# Tuning a minibinder against a CBS domain protein

The starting design was a 94-residue minibinder that rested three strands, a loop and a helix against its target, a CBS domain-containing protein from Actinomycetes. All structures and binding effects described here were computed, and none was measured.

Target sequence: MDTRIADTWGTDGRTASPGLAWRQLSEVMSAPVRCVETSATLGEALGVMVRDRLRHLVVTDEGGRCVGVLADRSVVAAWATEPTSLTYRRVSSVLDRTPAVVAAEAAVVDAARLMRTECVDAVAVVDARGVAVGIVTGSDLVALLAR

Starting binder sequence: GKYKIVPLSFEEKENEEYKIYINELLLKDKGFEGILKKEMYRDKKNKSKPDKAKVYIGGKLVEEFDDADEFMNQLFSGKLSPEIRNELFKNPKQ

The binder's strands gathered around the target's Tyr88, touching it with Phe10, Tyr21, Lys38 and Met40. Nearby, binder Ile5 lay against target Thr81, while binder Asn23 and Lys38 engaged target Glu82. The binder's Arg42 and the loop after it met target Arg90, and its first helix reached target Thr81, Arg89, Ser92 and Ser93.

Each candidate was made from the best design so far, the incumbent, and compared with it.

## 1. F76V

Phe76, on the binder's first helix, leaned against the target's Thr81 and Arg89. Replacing it with valine was expected to hurt badly, and the candidate had no reliable position on the target. Valine probably gave up the ring's broad contact without offering a polar interaction in return.

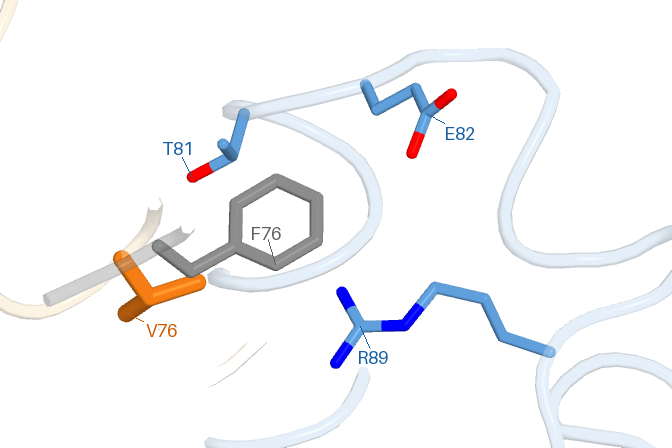
F76V beside target Thr81, Glu82 and Arg89, with the old side chain in gray, the new one in orange and target residues in blue. Only one of the repeated predictions is pictured each time, with dashes for its possible hydrogen bonds; the discussion ignores those that don't recur across predictions.

## 2. F76Q

This candidate traded the same ring, with its contacts to target Thr81 and Arg89, for glutamine. The mutation was expected to hurt, though less than valine. Gln76 hydrogen-bonded to Arg89 but no longer touched Thr81, and a neutral hydrogen bond apparently could not repay the lost packing.

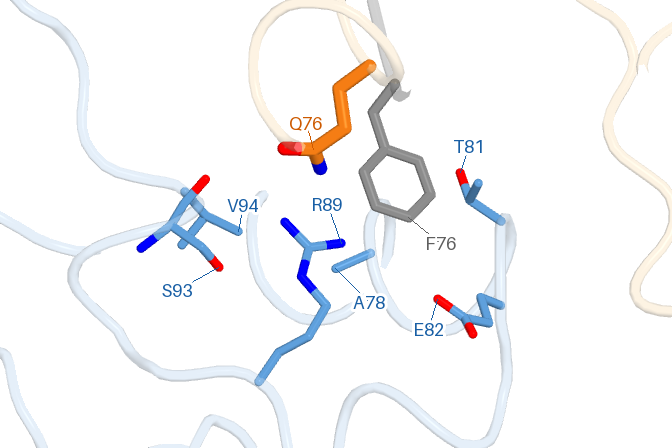
F76Q among target residues including Thr81, Arg89 and Ser93.

## 3. F10Y

On the binder's first strand, Phe10 nestled against target Thr84 and Tyr88. Tyrosine added only a hydroxyl group. That was expected to hurt severely, and no convincing complex emerged. The hydroxyl may have lacked either room or a hydrogen-bonding partner.

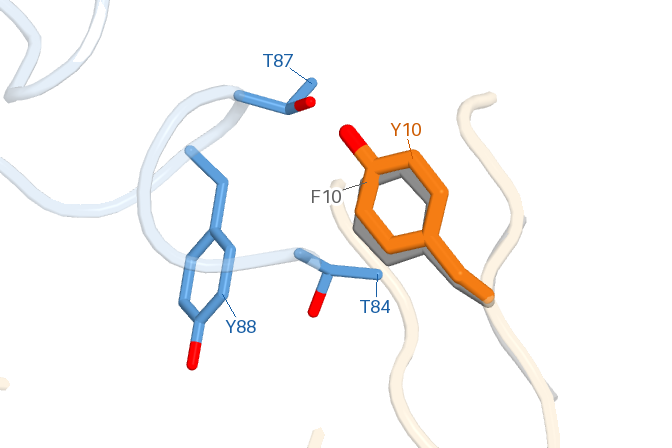
F10Y overlaid on the incumbent's pose, with target Thr84, Thr87 and Tyr88.

## 4. I5N

Ile5, on the same binder strand, touched target Thr81 and here became asparagine. The change was expected to hurt a great deal, leaving the binder's placement uncertain. A polar amide was probably a poor substitute for a greasy, branched side chain that also suits a strand.

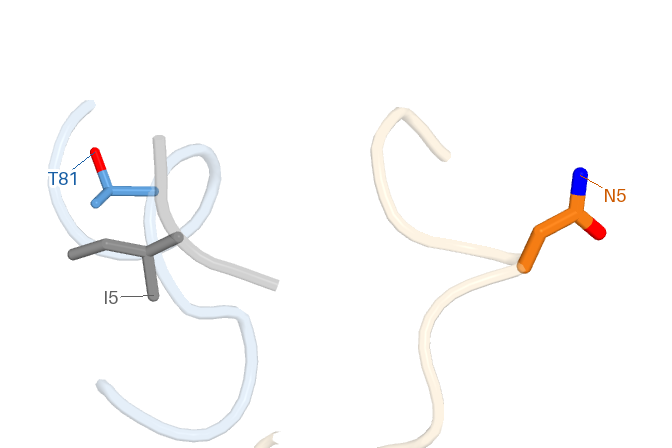
I5N overlaid on the incumbent's pose, next to target Thr81.

## 5. K38V

From the binder's third strand, Lys38 formed a salt bridge with target Glu82 and a hydrogen bond with target Tyr88. Valine in its place was expected to hurt sharply. No dependable bound arrangement was found, plausibly because a short, uncharged side chain could supply neither interaction.

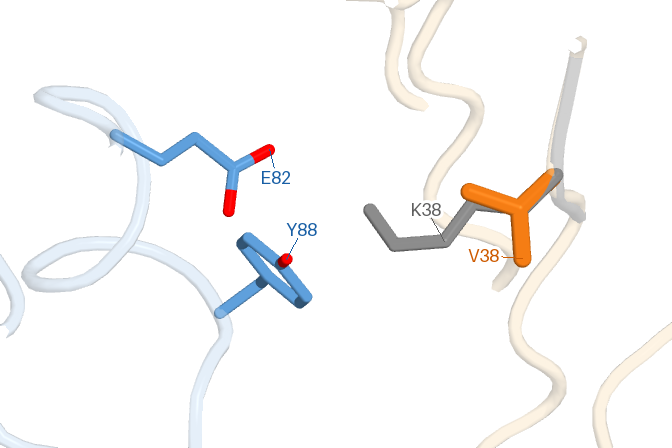
K38V overlaid on the incumbent's pose, with target Glu82 and Tyr88.

## 6. F76D

Aspartate took the place of binder Phe76, the ring lying against target Thr81 and Arg89. This mutation was expected to help, and the candidate became the incumbent.

Asp76 gave up the packing and formed a salt bridge with Arg89. Taken with valine and glutamine, the result suggested that losing the ring carried a cost, which a complementary charge could more than cover.

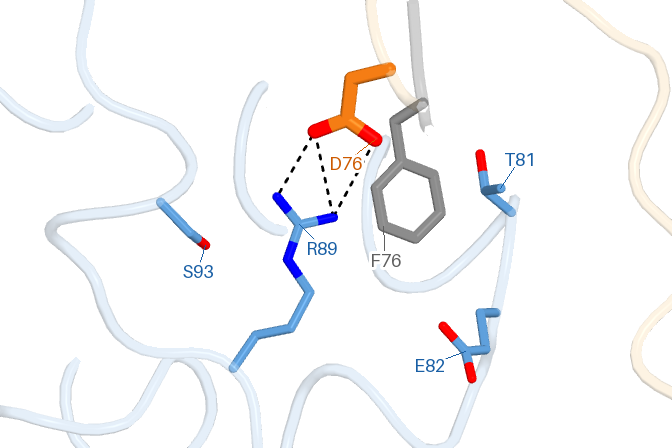
F76D with target Thr81, Glu82, Arg89 and Ser93.

## 7. S77K

The next residue along the binder's helix, Ser77, had no lasting contact with the target. Mutating it to lysine was expected to help, so S77K was carried forward with F76D. Lys77 only grazed target Asp96. Loose attraction between opposite charges may have contributed, but so faint a contact did not fully explain the gain.

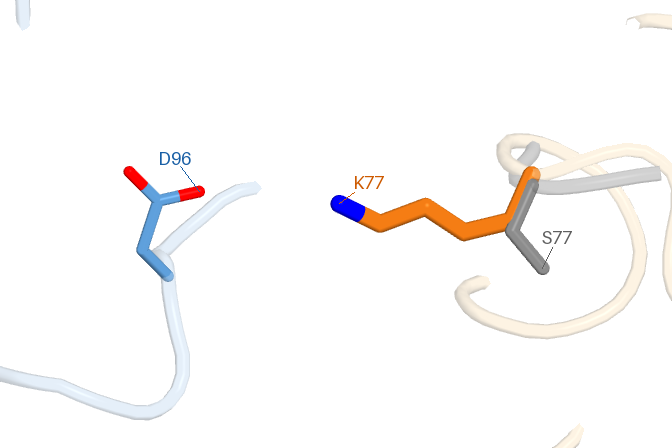
S77K and target Asp96.

## 8. M72W

In the incumbent, Met72 on the binder's helix rested on target Arg89 and Ser93. Tryptophan there was expected to make little difference, and the incumbent stayed.

Trp72 kept those contacts and also reached target Tyr88. Elsewhere, binder Asn23 switched its hydrogen bond from target Glu82 to Tyr88, and binder Lys38 lost its own bond to Tyr88. The added packing and the disturbed polar network may have cancelled out.

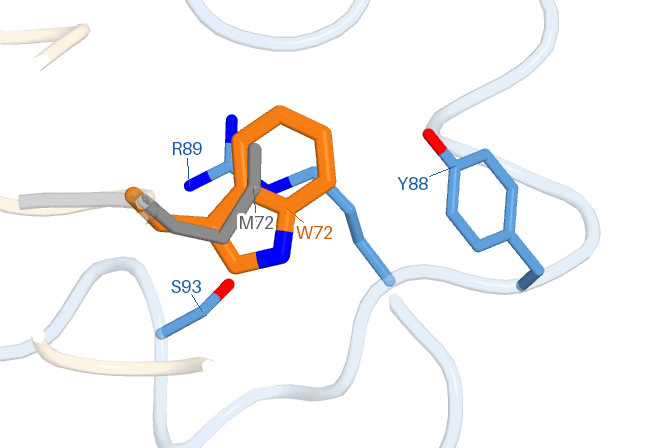
M72W with target Tyr88, Arg89 and Ser93.

## 9. F10L and S48D

Leucine replaced binder Phe10, which touched target Thr84 and Tyr88, while aspartate replaced Ser48, a binder loop residue hydrogen-bonded to target Glu62. Together they were expected to hurt heavily, and the binder could not be placed with confidence.

Leucine may have filled the ring's space poorly, or Asp48 may have been repelled by Glu62. Neither mutation was tried alone, so the blame could not be divided.

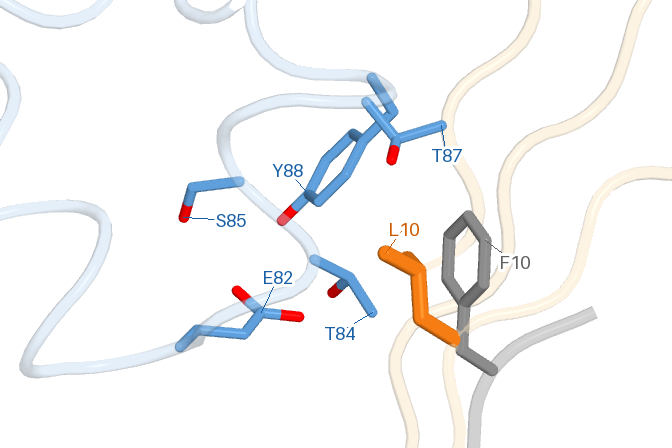
F10L overlaid on the incumbent's pose, near target Thr84, Thr87 and Tyr88.

## 10. M40I and M72W

This candidate changed two binder methionines. Met40, on the third strand against target Tyr88, became isoleucine, and Met72, against target Arg89 and Ser93, became tryptophan. The pair was expected to help, and both joined F76D and S77K in the new incumbent.

Ile40 only brushed Tyr88, while Trp72 lay against Tyr88, Arg89 and Ser93. Binder Asn23 added a hydrogen bond to Tyr88 without losing target Glu82, and binder Lys38 regained the salt bridge to Glu82 seen in the starting design. Since M72W alone had been neutral, M40I made the difference in that setting, perhaps by leaving room for the larger ring. Whether it would help without the tryptophan was not tested.

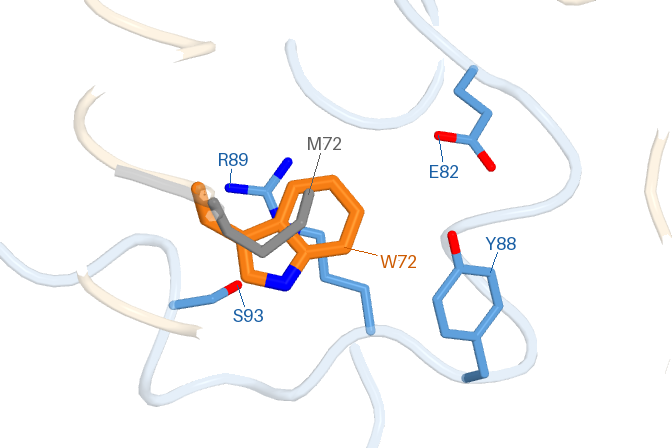
M72W with target Glu82, Tyr88, Arg89 and Ser93.

## 11. W72R

Binder Trp72, now spanning target Tyr88, Arg89 and Ser93, was changed to arginine. The swap was expected to hurt greatly.

Arg72 made a salt bridge with target Glu82 and a hydrogen bond with Tyr88, but it also pressed its positive charge close to Arg89. Hydrogen bonds from binder Asn23 to Tyr88 and from the backbone of binder Lys49 to target Arg90 disappeared. Repulsion and lost contacts likely outweighed the new bonds.

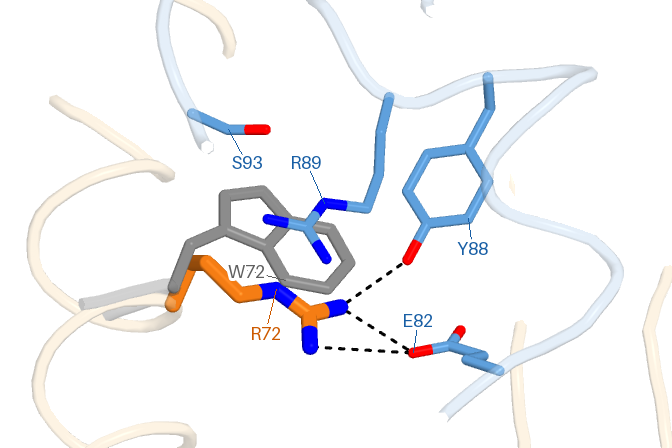
W72R with target Glu82, Tyr88, Arg89 and Ser93.

## 12. I5V

Valine shortened binder Ile5, the neighbor of target Thr81, by one carbon. It was expected neither to help nor to hurt, and isoleucine was retained. Val5 still touched Thr81. Set beside the asparagine result, this suggested that a branched, nonpolar side chain mattered more than its exact length.

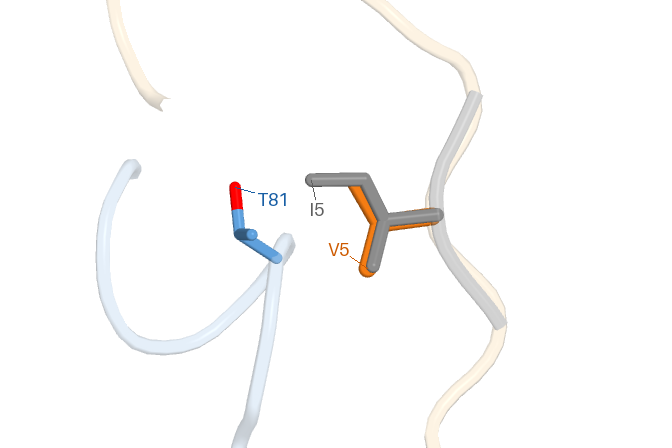
I5V beside target Thr81.

## 13. Y21F

Tyr21, on the binder's second strand, sat against target Tyr88, and phenylalanine removed its hydroxyl. Predicted binding was essentially unchanged, so the incumbent stood. Phe21 made the same contact, implying that the hydroxyl contributed little.

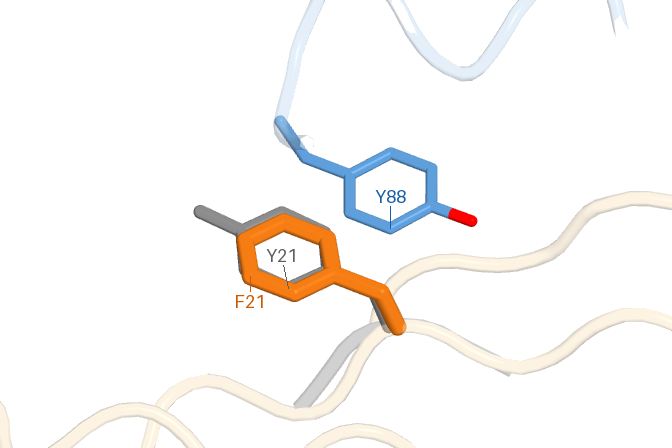
Y21F beside target Tyr88.

## 14. D69Q

Asp69, on the binder's helix, hydrogen-bonded to target Ser92 and fitted against both Ser92 and Ser93. Glutamine here was expected to hurt badly. Gln69 lost Ser92, keeping contact with Ser93 and bonding to its backbone instead. The shorter, charged aspartate probably suited the hydroxyl of Ser92 better, although length and charge could not be separated.

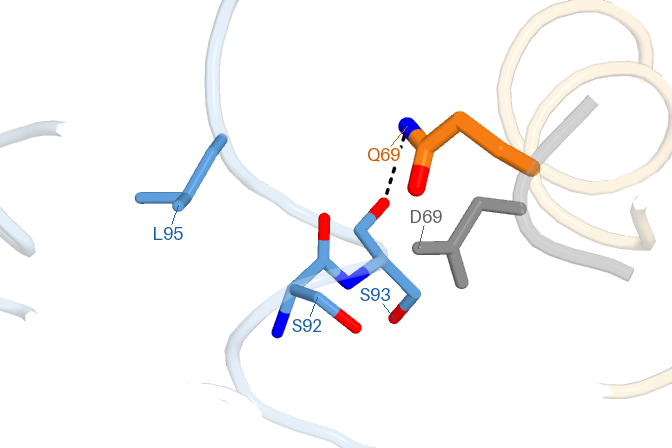
D69Q with target Ser92, Ser93 and Leu95.

## 15. R42L

On the binder's third strand, Arg42 hydrogen-bonded to the backbone of target Tyr88 and lay along target Arg90, close to its like charge. Substituting leucine was expected to hurt severely, and no trustworthy bound structure resulted. The backbone bond and long side chain seemed to be worth more than any relief from repulsion.

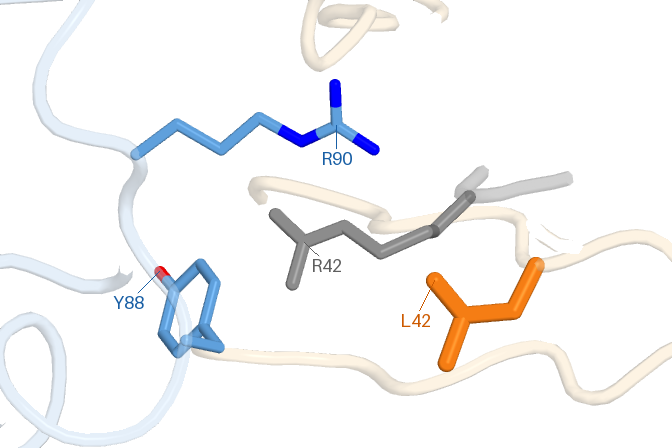
R42L overlaid on the incumbent's pose, with target Tyr88 and Arg90.

## 16. I5H and N23K

Histidine replaced binder Ile5 at target Thr81, and lysine replaced Asn23, which hydrogen-bonded from the binder's second strand to target Glu82 and Tyr88. The combination was expected to hurt a great deal, and the binder found no clear seat.

Histidine may have spoiled a nonpolar contact, and lysine, despite the nearby glutamate, may have been unable to reproduce the amide's bonds. Either or both could have been responsible.

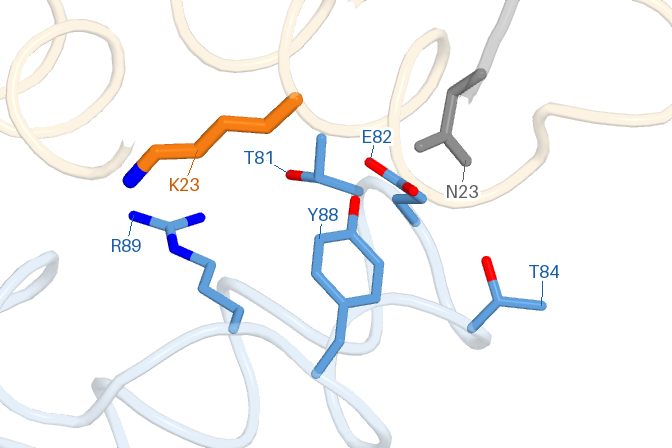
N23K overlaid on the incumbent's pose, near target Thr81, Glu82 and Tyr88.

## The final design and what the target wants

Candidate 10 was the best overall. Its mutations, M40I, M72W, F76D and S77K, were together expected to help greatly relative to the starting design, and its interface was predicted with confidence.

Final binder sequence: GKYKIVPLSFEEKENEEYKIYINELLLKDKGFEGILKKEIYRDKKNKSKPDKAKVYIGGKLVEEFDDADEFWNQLDKGKLSPEIRNELFKNPKQ

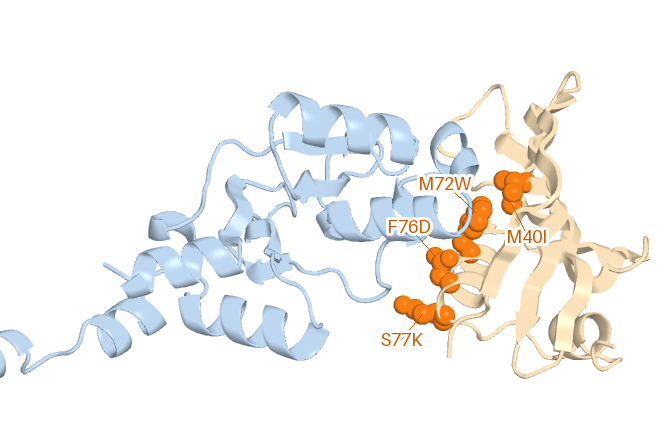
The final complex, with the target in pale blue, the binder in pale orange and the side chains changed by M40I, M72W, F76D and S77K as orange spheres.

The predictions favored a binder that surrounded target Tyr88 with rings: phenylalanine at position 10, tyrosine or phenylalanine at 21, and tryptophan at 72 when paired with isoleucine at 40. At binder position 5, either isoleucine or valine suited target Thr81.

Around that core, they favored closely matched polar partners. Binder Asn23 and Lys38 held target Glu82 and Tyr88, while binder Arg42 bonded to the Tyr88 backbone and joined the loop, including Asp51, around target Arg90. On the binder's helix, aspartates at 69 and 76 suited target Ser92 and Arg89 respectively, and lysine was preferred to serine at 77.

The predictions disfavored a hydroxyl on the binder's ring at 10, a polar amide at 5, nonpolar replacements at 38 or 42, glutamine at 69, valine or glutamine at 76, and arginine at 72 beside target Arg89.